# Side-chain swaps in an antibody Fv against an aldolase

The target is 2,4-dihydroxyhept-2-ene-1,7-dioic acid aldolase from Alteromonadales.

Target sequence: MKGMVFTEFMDMVEEVFSADILEDIIEKSELPNNGAYTAVGTYSHEEIVTMTANLSQIVDIPVATLLEIFGKHLFARFSERYPAFFADVSEPFEFLKNIDNYIHVEVRKLYPDAELPRFYHQQKSATELTMYYLSSRHFEDLAVGLIMGCLAHFKVTGEVCKTEGKYQGEEAIEITIKLF

Starting Fv, numbered sequentially along each chain: VH: EVQLQESGPSLVKPSQTLSLTCSVTGDSITRNIPSWIRKFPGNKLEYMGYIIKIGITFYHPSLKSRISITRDTSKNQYYLQLNSVTTEDTATYYCASKYKSVWGAGTTVTVSS VL: DIVLTQSPATLSVTPGDSVSLSCRASQSVGEYLHWYQQKSHESPRLLIKYALQLESGIPSRFSGSGSGTDFTLSINSVETEDFGMYFCQQNGSANNTFGGGTKLEIK

The two are predicted to dock like this:
Amino acid sequence: MKGMVFTEFMDMVEEVFSADILEDIIEKSELPNNGAYTAVGTYSHEEIVTMTANLSQIVDIPVATLLEIFGKHLFARFSERYPAFFADVSEPFEFLKNIDNYIHVEVRKLYPDAELPRFYHQQKSATELTMYYLSSRHFEDLAVGLIMGCLAHFKVTGEVCKTEGKYQGEEAIEITIKLF
Amino acid sequence: EVQLQESGPSLVKPSQTLSLTCSVTGDSITRNIPSWIRKFPGNKLEYMGYIIKIGITFYHPSLKSRISITRDTSKNQYYLQLNSVTTEDTATYYCASKYKSVWGAGTTVTVSS
Amino acid sequence: DIVLTQSPATLSVTPGDSVSLSCRASQSVGEYLHWYQQKSHESPRLLIKYALQLESGIPSRFSGSGSGTDFTLSINSVETEDFGMYFCQQNGSANNTFGGGTKLEIK
Repeated sequence: MKGMVFTEFMDMVEEVFSADILEDIIEKSELPNNGAYTAVGTYSHEEIVTMTANLSQIVDIPVATLLEIFGKHLFARFSERYPAFFADVSEPFEFLKNIDNYIHVEVRKLYPDAELPRFYHQQKSATELTMYYLSSRHFEDLAVGLIMGCLAHFKVTGEVCKTEGKYQGEEAIEITIKLF
Repeated sequence: EVQLQESGPSLVKPSQTLSLTCSVTGDSITRNIPSWIRKFPGNKLEYMGYIIKIGITFYHPSLKSRISITRDTSKNQYYLQLNSVTTEDTATYYCASKYKSVWGAGTTVTVSS
Repeated sequence: DIVLTQSPATLSVTPGDSVSLSCRASQSVGEYLHWYQQKSHESPRLLIKYALQLESGIPSRFSGSGSGTDFTLSINSVETEDFGMYFCQQNGSANNTFGGGTKLEIK
């Protein structure tokens, strides 16, 4: 896992909560590098799992809720950094249905050996989209947060729910988005 | 040492808005995760909600249509508003922080005609 | 909508007795279960966090056990200062919920 993910996580903790809480996480996690990540370095994903679990205990917020908060925040930063992805997109479902094309192409340019989550979709109406999340890493709560961030970027309100299900016989998380 | 103190009316009439203030001393509310809890007659506790630094709120679903948790960092205070109260909202109200698990002493509010 | 059921509702004991208080969740909350003590005219006090972890400053006669749906608070050799209400609380879902409480009283 590239150090950029770790520096983004640490920046999010400081922005969303505080520098004091970030310091507490680093101290409790007893990291090999004492939290000194470089963006281009490679580090174990176990270190970010440890920091997330410790954050959950320090702030008394479950990991699932923290991942949703971070997903929403991460999308906001993504949209500020990469406005070109939104230049010809006028509504959230158009963006979300093409997320595999945007994310897989760009991530593989930077990290050609990365294992990426797969997303499939079925749009049921102008106001309802189902996305199917398939990944061995089980970060579906982060995906829900990113979708919430996408709705916020397009200034649209809606409900985002997830349930266990299947896509073409394979186990998946069904994420249903209903616009208001 | 962090201390939390609730203040506000002890009696509110049905259909009115209940407004409470939590004053924090010994630390900044920006280093805390402000929350409100209430204890009903009969010793039942209900977690009403909380707010994080960037202004995102989490409310109990049964209260979502009539609750508001806000803060004023310059006064080191945070607030509870509960609209359209009924006699079932009679309780002792506590302010608390999820960070370091600190509680106020509580304030009793009666909703009665 | 996770319901926490505490039993017994009241437990009458003599100082020096050892006791166990039960909390059962209607669905799994993993490790996201906490224990509070509330004495008369005081605010709740955190005793055990995340099912097993003793809060700083809490006497070692208190301990927690369990995971998932079944949790226990144990008090080894009850002292006179331990009488009062005990609540479990979960935050493993979006809705934080409390149990109905167990009253620990002198026999």

Every structure and effect described here comes from computational prediction, and none has been measured.

## Candidate 1: VH I to T at position 52

The starting Fv is the first template. Its VH I52, in CDR-H2, rests against target V16, F17 and I61. With threonine there, predicted affinity decreases sharply, and the model cannot place the Fv reliably. A smaller, polar side chain probably suits this hydrophobic patch poorly.

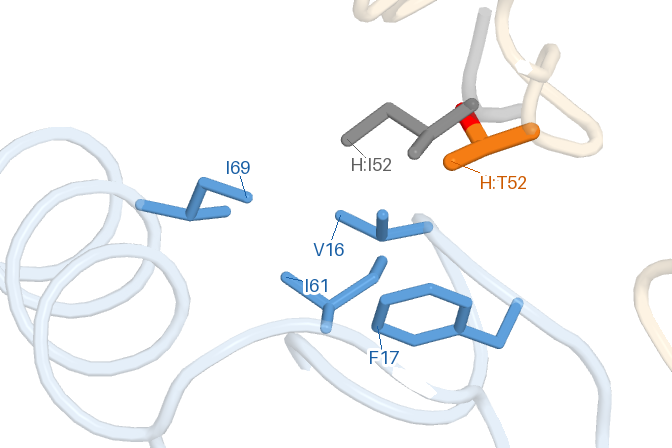
VH I to T at position 52, with the old side chain gray, the new one orange and target V16, F17, I61 and I69 blue. Throughout, dashed lines are the polar contacts of just the one model drawn; only those that persist from model to model count as bonds in the text.

## Candidate 2: VH I to Q at position 54, F to L at 58, Y to D at 99

VH I54 has no consistent contact, while VH F58 lies against target T65 and I69. VH Y99, in CDR-H3, touches target I21 and I58 and hydrogen-bonds to D24. Together the swaps are expected to reduce affinity greatly. No dependable pose emerges. Aspartate could repel target D24, but no swap is isolated.

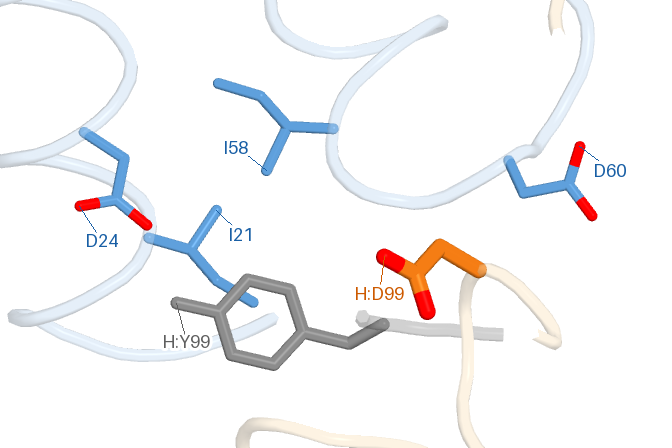
VH Y to D at position 99, laid onto the template's pose, with target I21, D24, I58 and D60.

## Candidate 3: VL N to I at position 96

VL N96, in CDR-L3, makes no lasting target contact. Predicted affinity increases, and this candidate becomes the template. Isoleucine does not engage the target either, although VH R31 shifts from target D20 to S18. The contacts leave the gain unexplained.

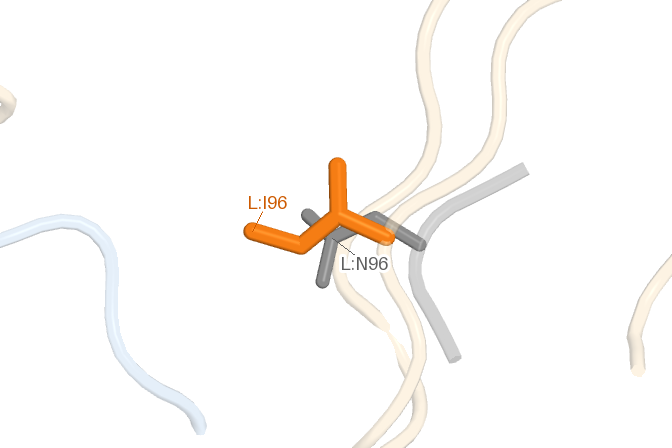
VL N to I at position 96, with no target residue near enough to draw.

## Candidate 4: VH I to V at position 33, Y to R at 99; VL N to V at 91

VH I33, in CDR-H1, contacts target F17 and V59, and VH Y99 meets I21, D24 and I58. VL N91 hydrogen-bonds to target D60 and touches P62. This candidate is expected to be a much weaker binder and is dropped.

VH V33 only grazes the target. VH R99 forms a salt bridge with target D24 but loses I58, and VL V91 gives up the hydrogen bonds to D60. Those losses may outweigh the new bridge.

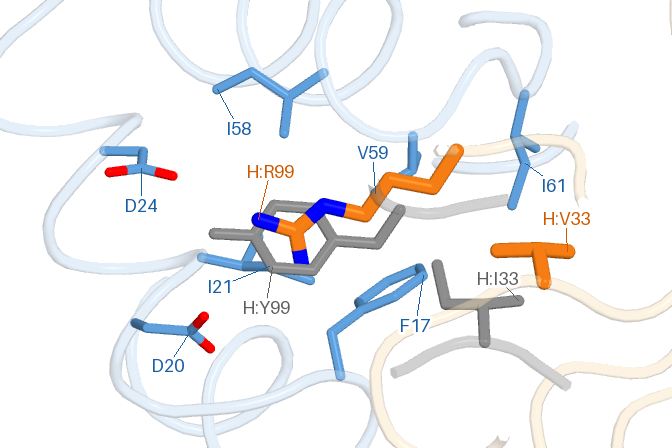
VH Y to R at position 99 and I to V at 33, with target F17, I21, D24, I58 and V59.

## Candidate 5: VL G to I at position 92

VL G92 just brushes target P62. The swap is predicted to be harmless but brings no gain, so the template stays. Isoleucine also only skims P62, suggesting that the added bulk finds little to pack against.

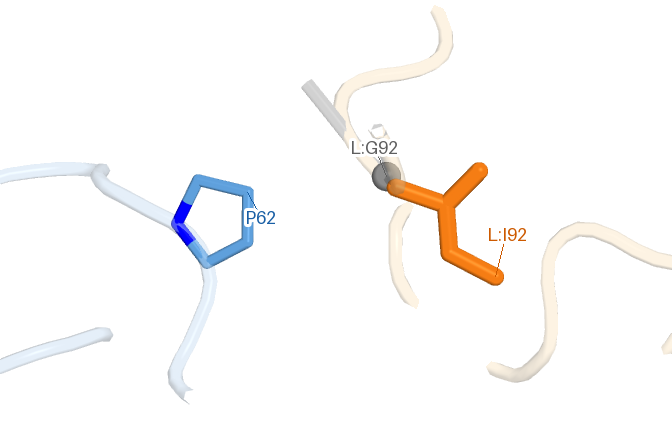
VL G to I at position 92, with target P62.

## Candidate 6: VH K to R at position 53, K to N at 98; VL G to Y at 92

VH K53 touches target V16 and F17 and hydrogen-bonds to the E14 backbone. VH K98 holds target D60 by a salt bridge and a hydrogen bond to its backbone. VL G92 sits beside target P62. Predicted affinity decreases, and the swaps are set aside.

VH R53 bonds to the backbone of target E15 and F17, VH N98 moves to I58 and V59, and VL Y92 grazes P62 and A64. Losing the D60 bridge is a plausible cause, though not an isolated one.

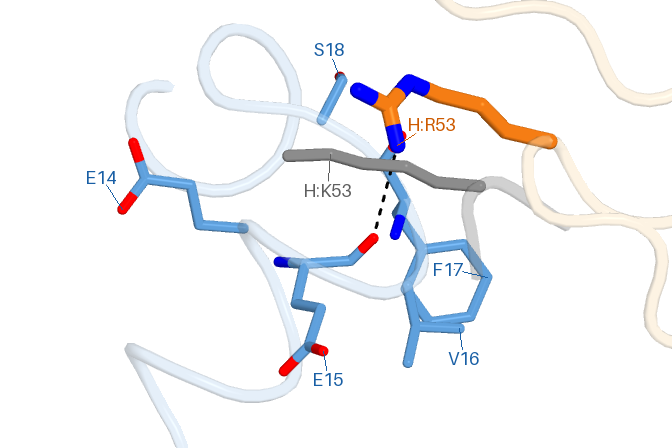
VH K to R at position 53, with target E14 through S18.

## Candidate 7: VH I to L at positions 52 and 54, S to R at 101

In the current template, VH I52 contacts target F17 and I69, VH I54 contacts V16 and H73, and VH S101 has no regular partner. The combination is expected to enhance affinity and becomes the template.

VH L52 covers target V16, F17 and I61, while VH L54 leans on E15. VH R101 adds a salt bridge to target D60 and a hydrogen bond to the Q57 backbone. Both hydrophobic fit and charge pairing may contribute.

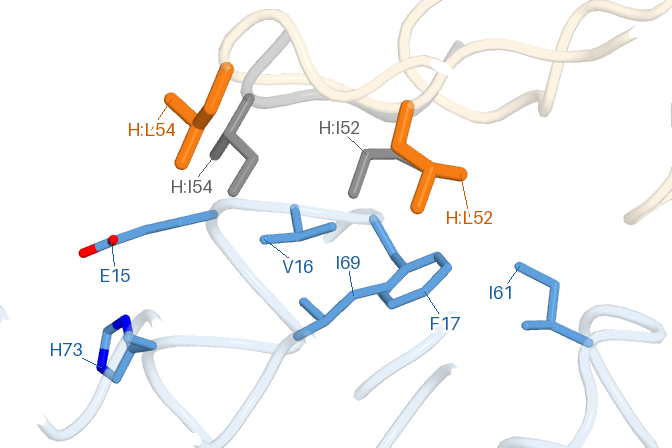
VH I to L at positions 52 and 54, with target E15, V16, F17, I61, I69 and H73.

## Candidate 8: VH I to V at position 33

VH I33 sits against target F17 and V59. On its own, valine is predicted to be helpful, and it is carried forward.

It hardly reaches F17, but VH T30 gains hydrogen bonds to target S18 and D20, and VH R31 now contacts I21. The smaller side chain may let CDR-H1 settle differently, offsetting lost polar contacts with target D20, D24 and Q57. Candidate 4's decline therefore more likely reflects its other swaps or its different template.

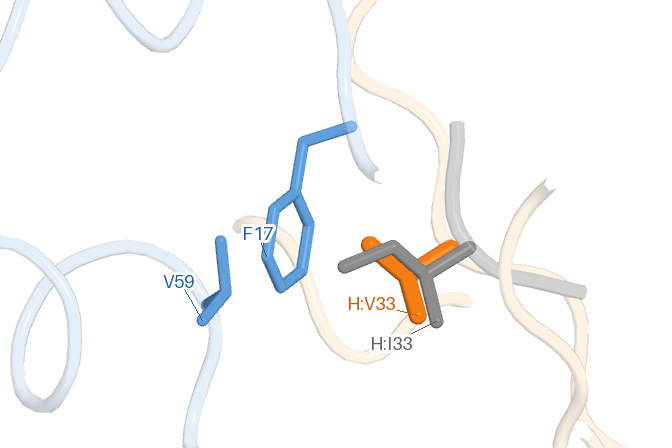
VH I to V at position 33, with target F17 and V59.

## Candidate 9: VH K to Y at position 98

VH K98 touches target I61 and grips D60 through both charge and hydrogen bonding. Tyrosine is predicted to be very harmful, so lysine stays. The ring merely rests on D60, and VH T30 loses its hydrogen bonds. Together with the earlier asparagine, this suggests a need for positive charge here.

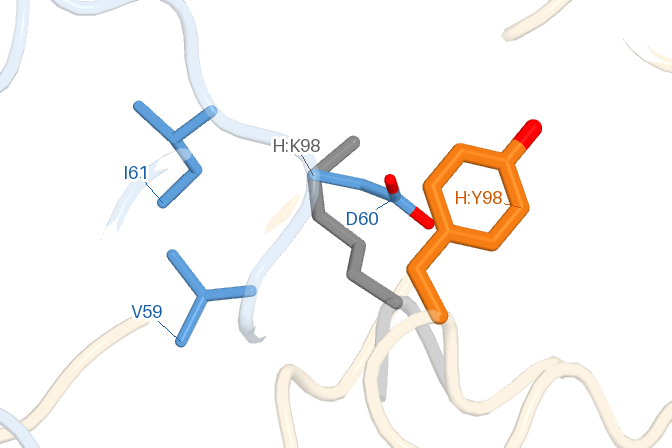
VH K to Y at position 98, with target V59, D60 and I61.

## Candidate 10: VH F to M at position 58

VH F58 spans target T65 and I69. The swap is expected to reduce affinity and is not kept. Methionine loses I69 and scarcely meets T65, probably because a flexible chain cannot replace the ring's broad face.

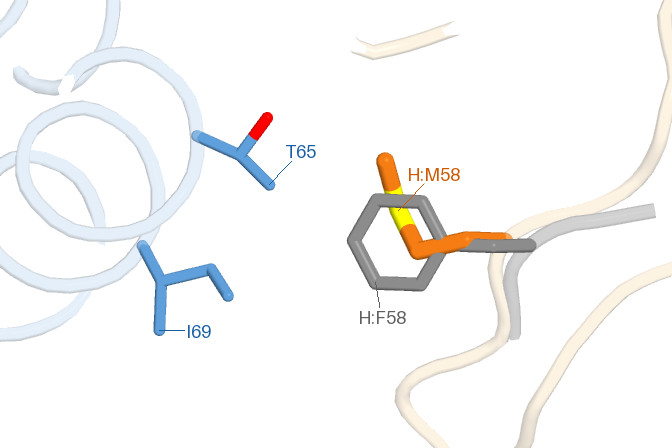
VH F to M at position 58, with target T65 and I69.

## Candidate 11: VH L to E at position 54, R to L at 101; VL G to K at 92

VH L54 touches target E15, VH R101 pairs with D60, and VL G92 now has no stable contact. Predicted affinity is essentially unchanged, and so the template stands.

VH E54 still contacts target E15, VH L101 lies on D60 without a salt bridge, and VL K92 brushes P62. VL Y50 gains a hydrogen bond to D60. The second bridge appears dispensable, unless these changes compensate for it.

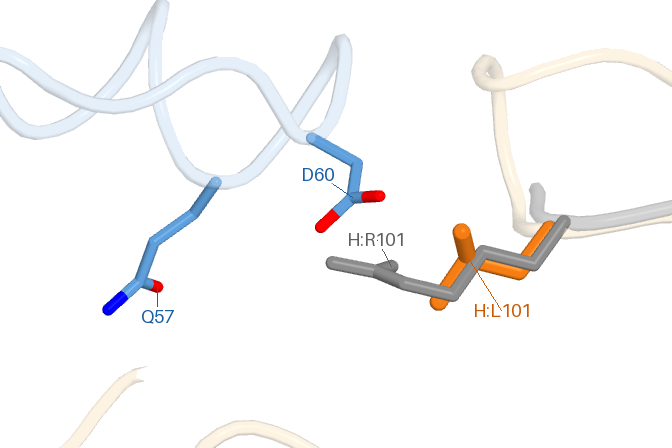
VH R to L at position 101, with target Q57 and D60.

## Candidate 12: VL Y to D at position 50

VL Y50, in CDR-L2, hydrogen-bonds to the backbone of target S56 and lies against Q57. The swap is predicted to be neutral and is not adopted. Aspartate keeps only a faint touch on Q57, so the tyrosine's contacts seem to add little.

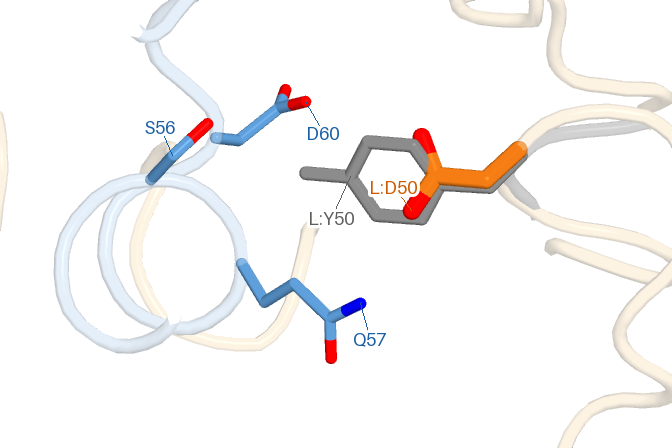
VL Y to D at position 50, with target S56, Q57 and D60.

## Candidate 13: VH V to T at position 33

VH V33 lightly touches target F17. With threonine, the Fv is expected to be a weaker binder, so valine remains. Position 33 loses contact, as does VH R31 with target I21 and D24. Since the two side chains are similar in size, polarity is the likely problem.

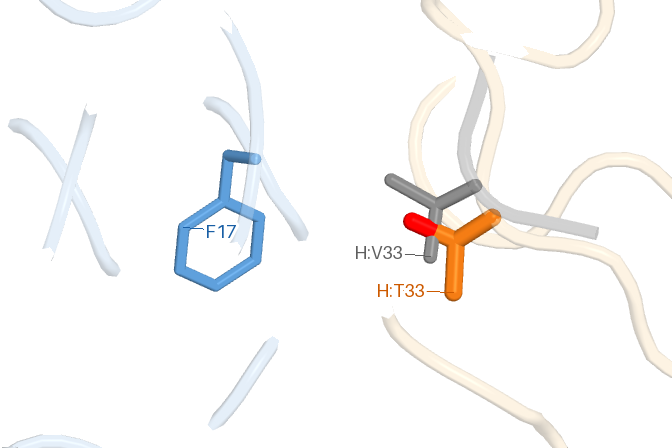
VH V to T at position 33, with target F17.

## Candidate 14: VH R to D at position 101

VH R101 forms a salt bridge with target D60. Reversing its charge brings a large decrease in predicted affinity, and the template is retained. Aspartate makes no sustained contact, and VH T30's hydrogen bonds disappear. Because serine and leucine were tolerated, repulsion from D60 is a likelier cause than the missing bridge alone.

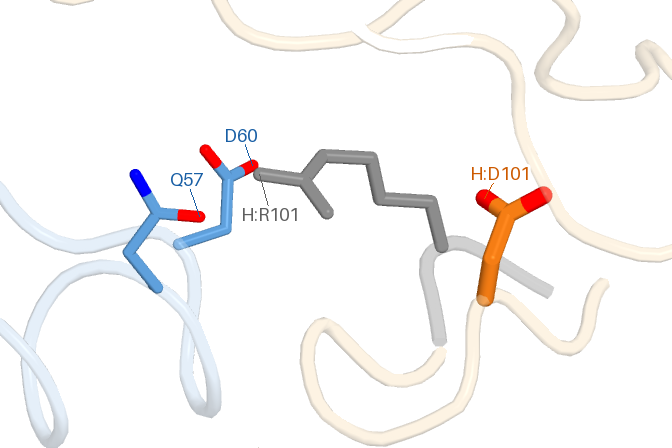
VH R to D at position 101, with target Q57 and D60.

## Candidate 15: VH F to I at position 58

VH F58 covers target T65 and I69. Isoleucine is predicted to be harmful, and phenylalanine stays. The new side chain keeps T65 but misses I69, which VH I56 picks up. As with methionine, the ring's reach seems hard to replace.

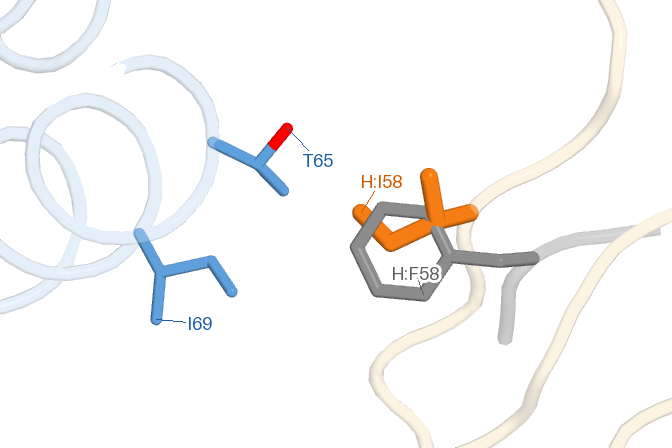
VH F to I at position 58, with target T65 and I69.

## The resulting design

Candidate 8 is the best overall and is expected to be a much stronger binder than the starting Fv, with a confidently modelled interface. It carries VH V33, L52, L54 and R101, plus VL I96.

Final sequences: VH: EVQLQESGPSLVKPSQTLSLTCSVTGDSITRNVPSWIRKFPGNKLEYMGYILKLGITFYHPSLKSRISITRDTSKNQYYLQLNSVTTEDTATYYCASKYKRVWGAGTTVTVSS VL: DIVLTQSPATLSVTPGDSVSLSCRASQSVGEYLHWYQQKSHESPRLLIKYALQLESGIPSRFSGSGSGTDFTLSINSVETEDFGMYFCQQNGSANITFGGGTKLEIK

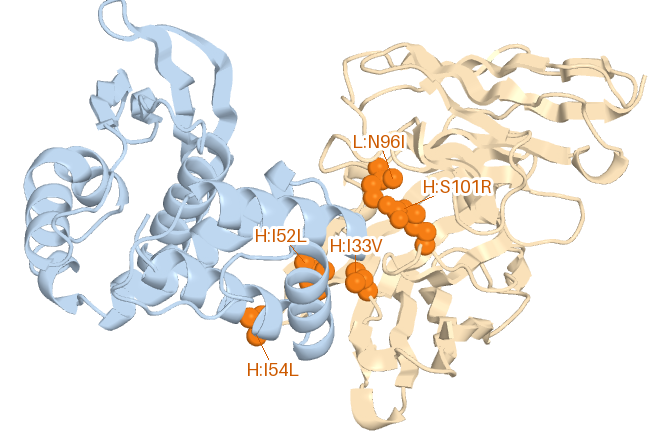
The final complex, with the target pale blue, the binder pale orange and side chains that differ from the start as orange spheres.

## What this target wants

The predictions favor hydrophobic coverage of target V16, F17 and I61 by leucine or isoleucine at VH 52, and phenylalanine at VH 58 across target T65 and I69. Small, nonpolar valine does best at VH 33, where it may help VH T30 and R31 engage target S18, D20, I21 and D24.

Target D60 is the polar hub, calling for lysine at VH 98 and a positive or neutral residue at VH 101. VL N91 at target D60 and VH Y99 at target I21 and I58 look worth keeping, though neither is tested alone. Isoleucine is favored at VL 96 for unclear reasons, while VL 50, VL 92 and perhaps VH 54 appear tolerant.

The predictions argue against threonine at VH 33 or 52, non-aromatic replacements at VH 58, removing the charge at VH 98, and aspartate at VH 101.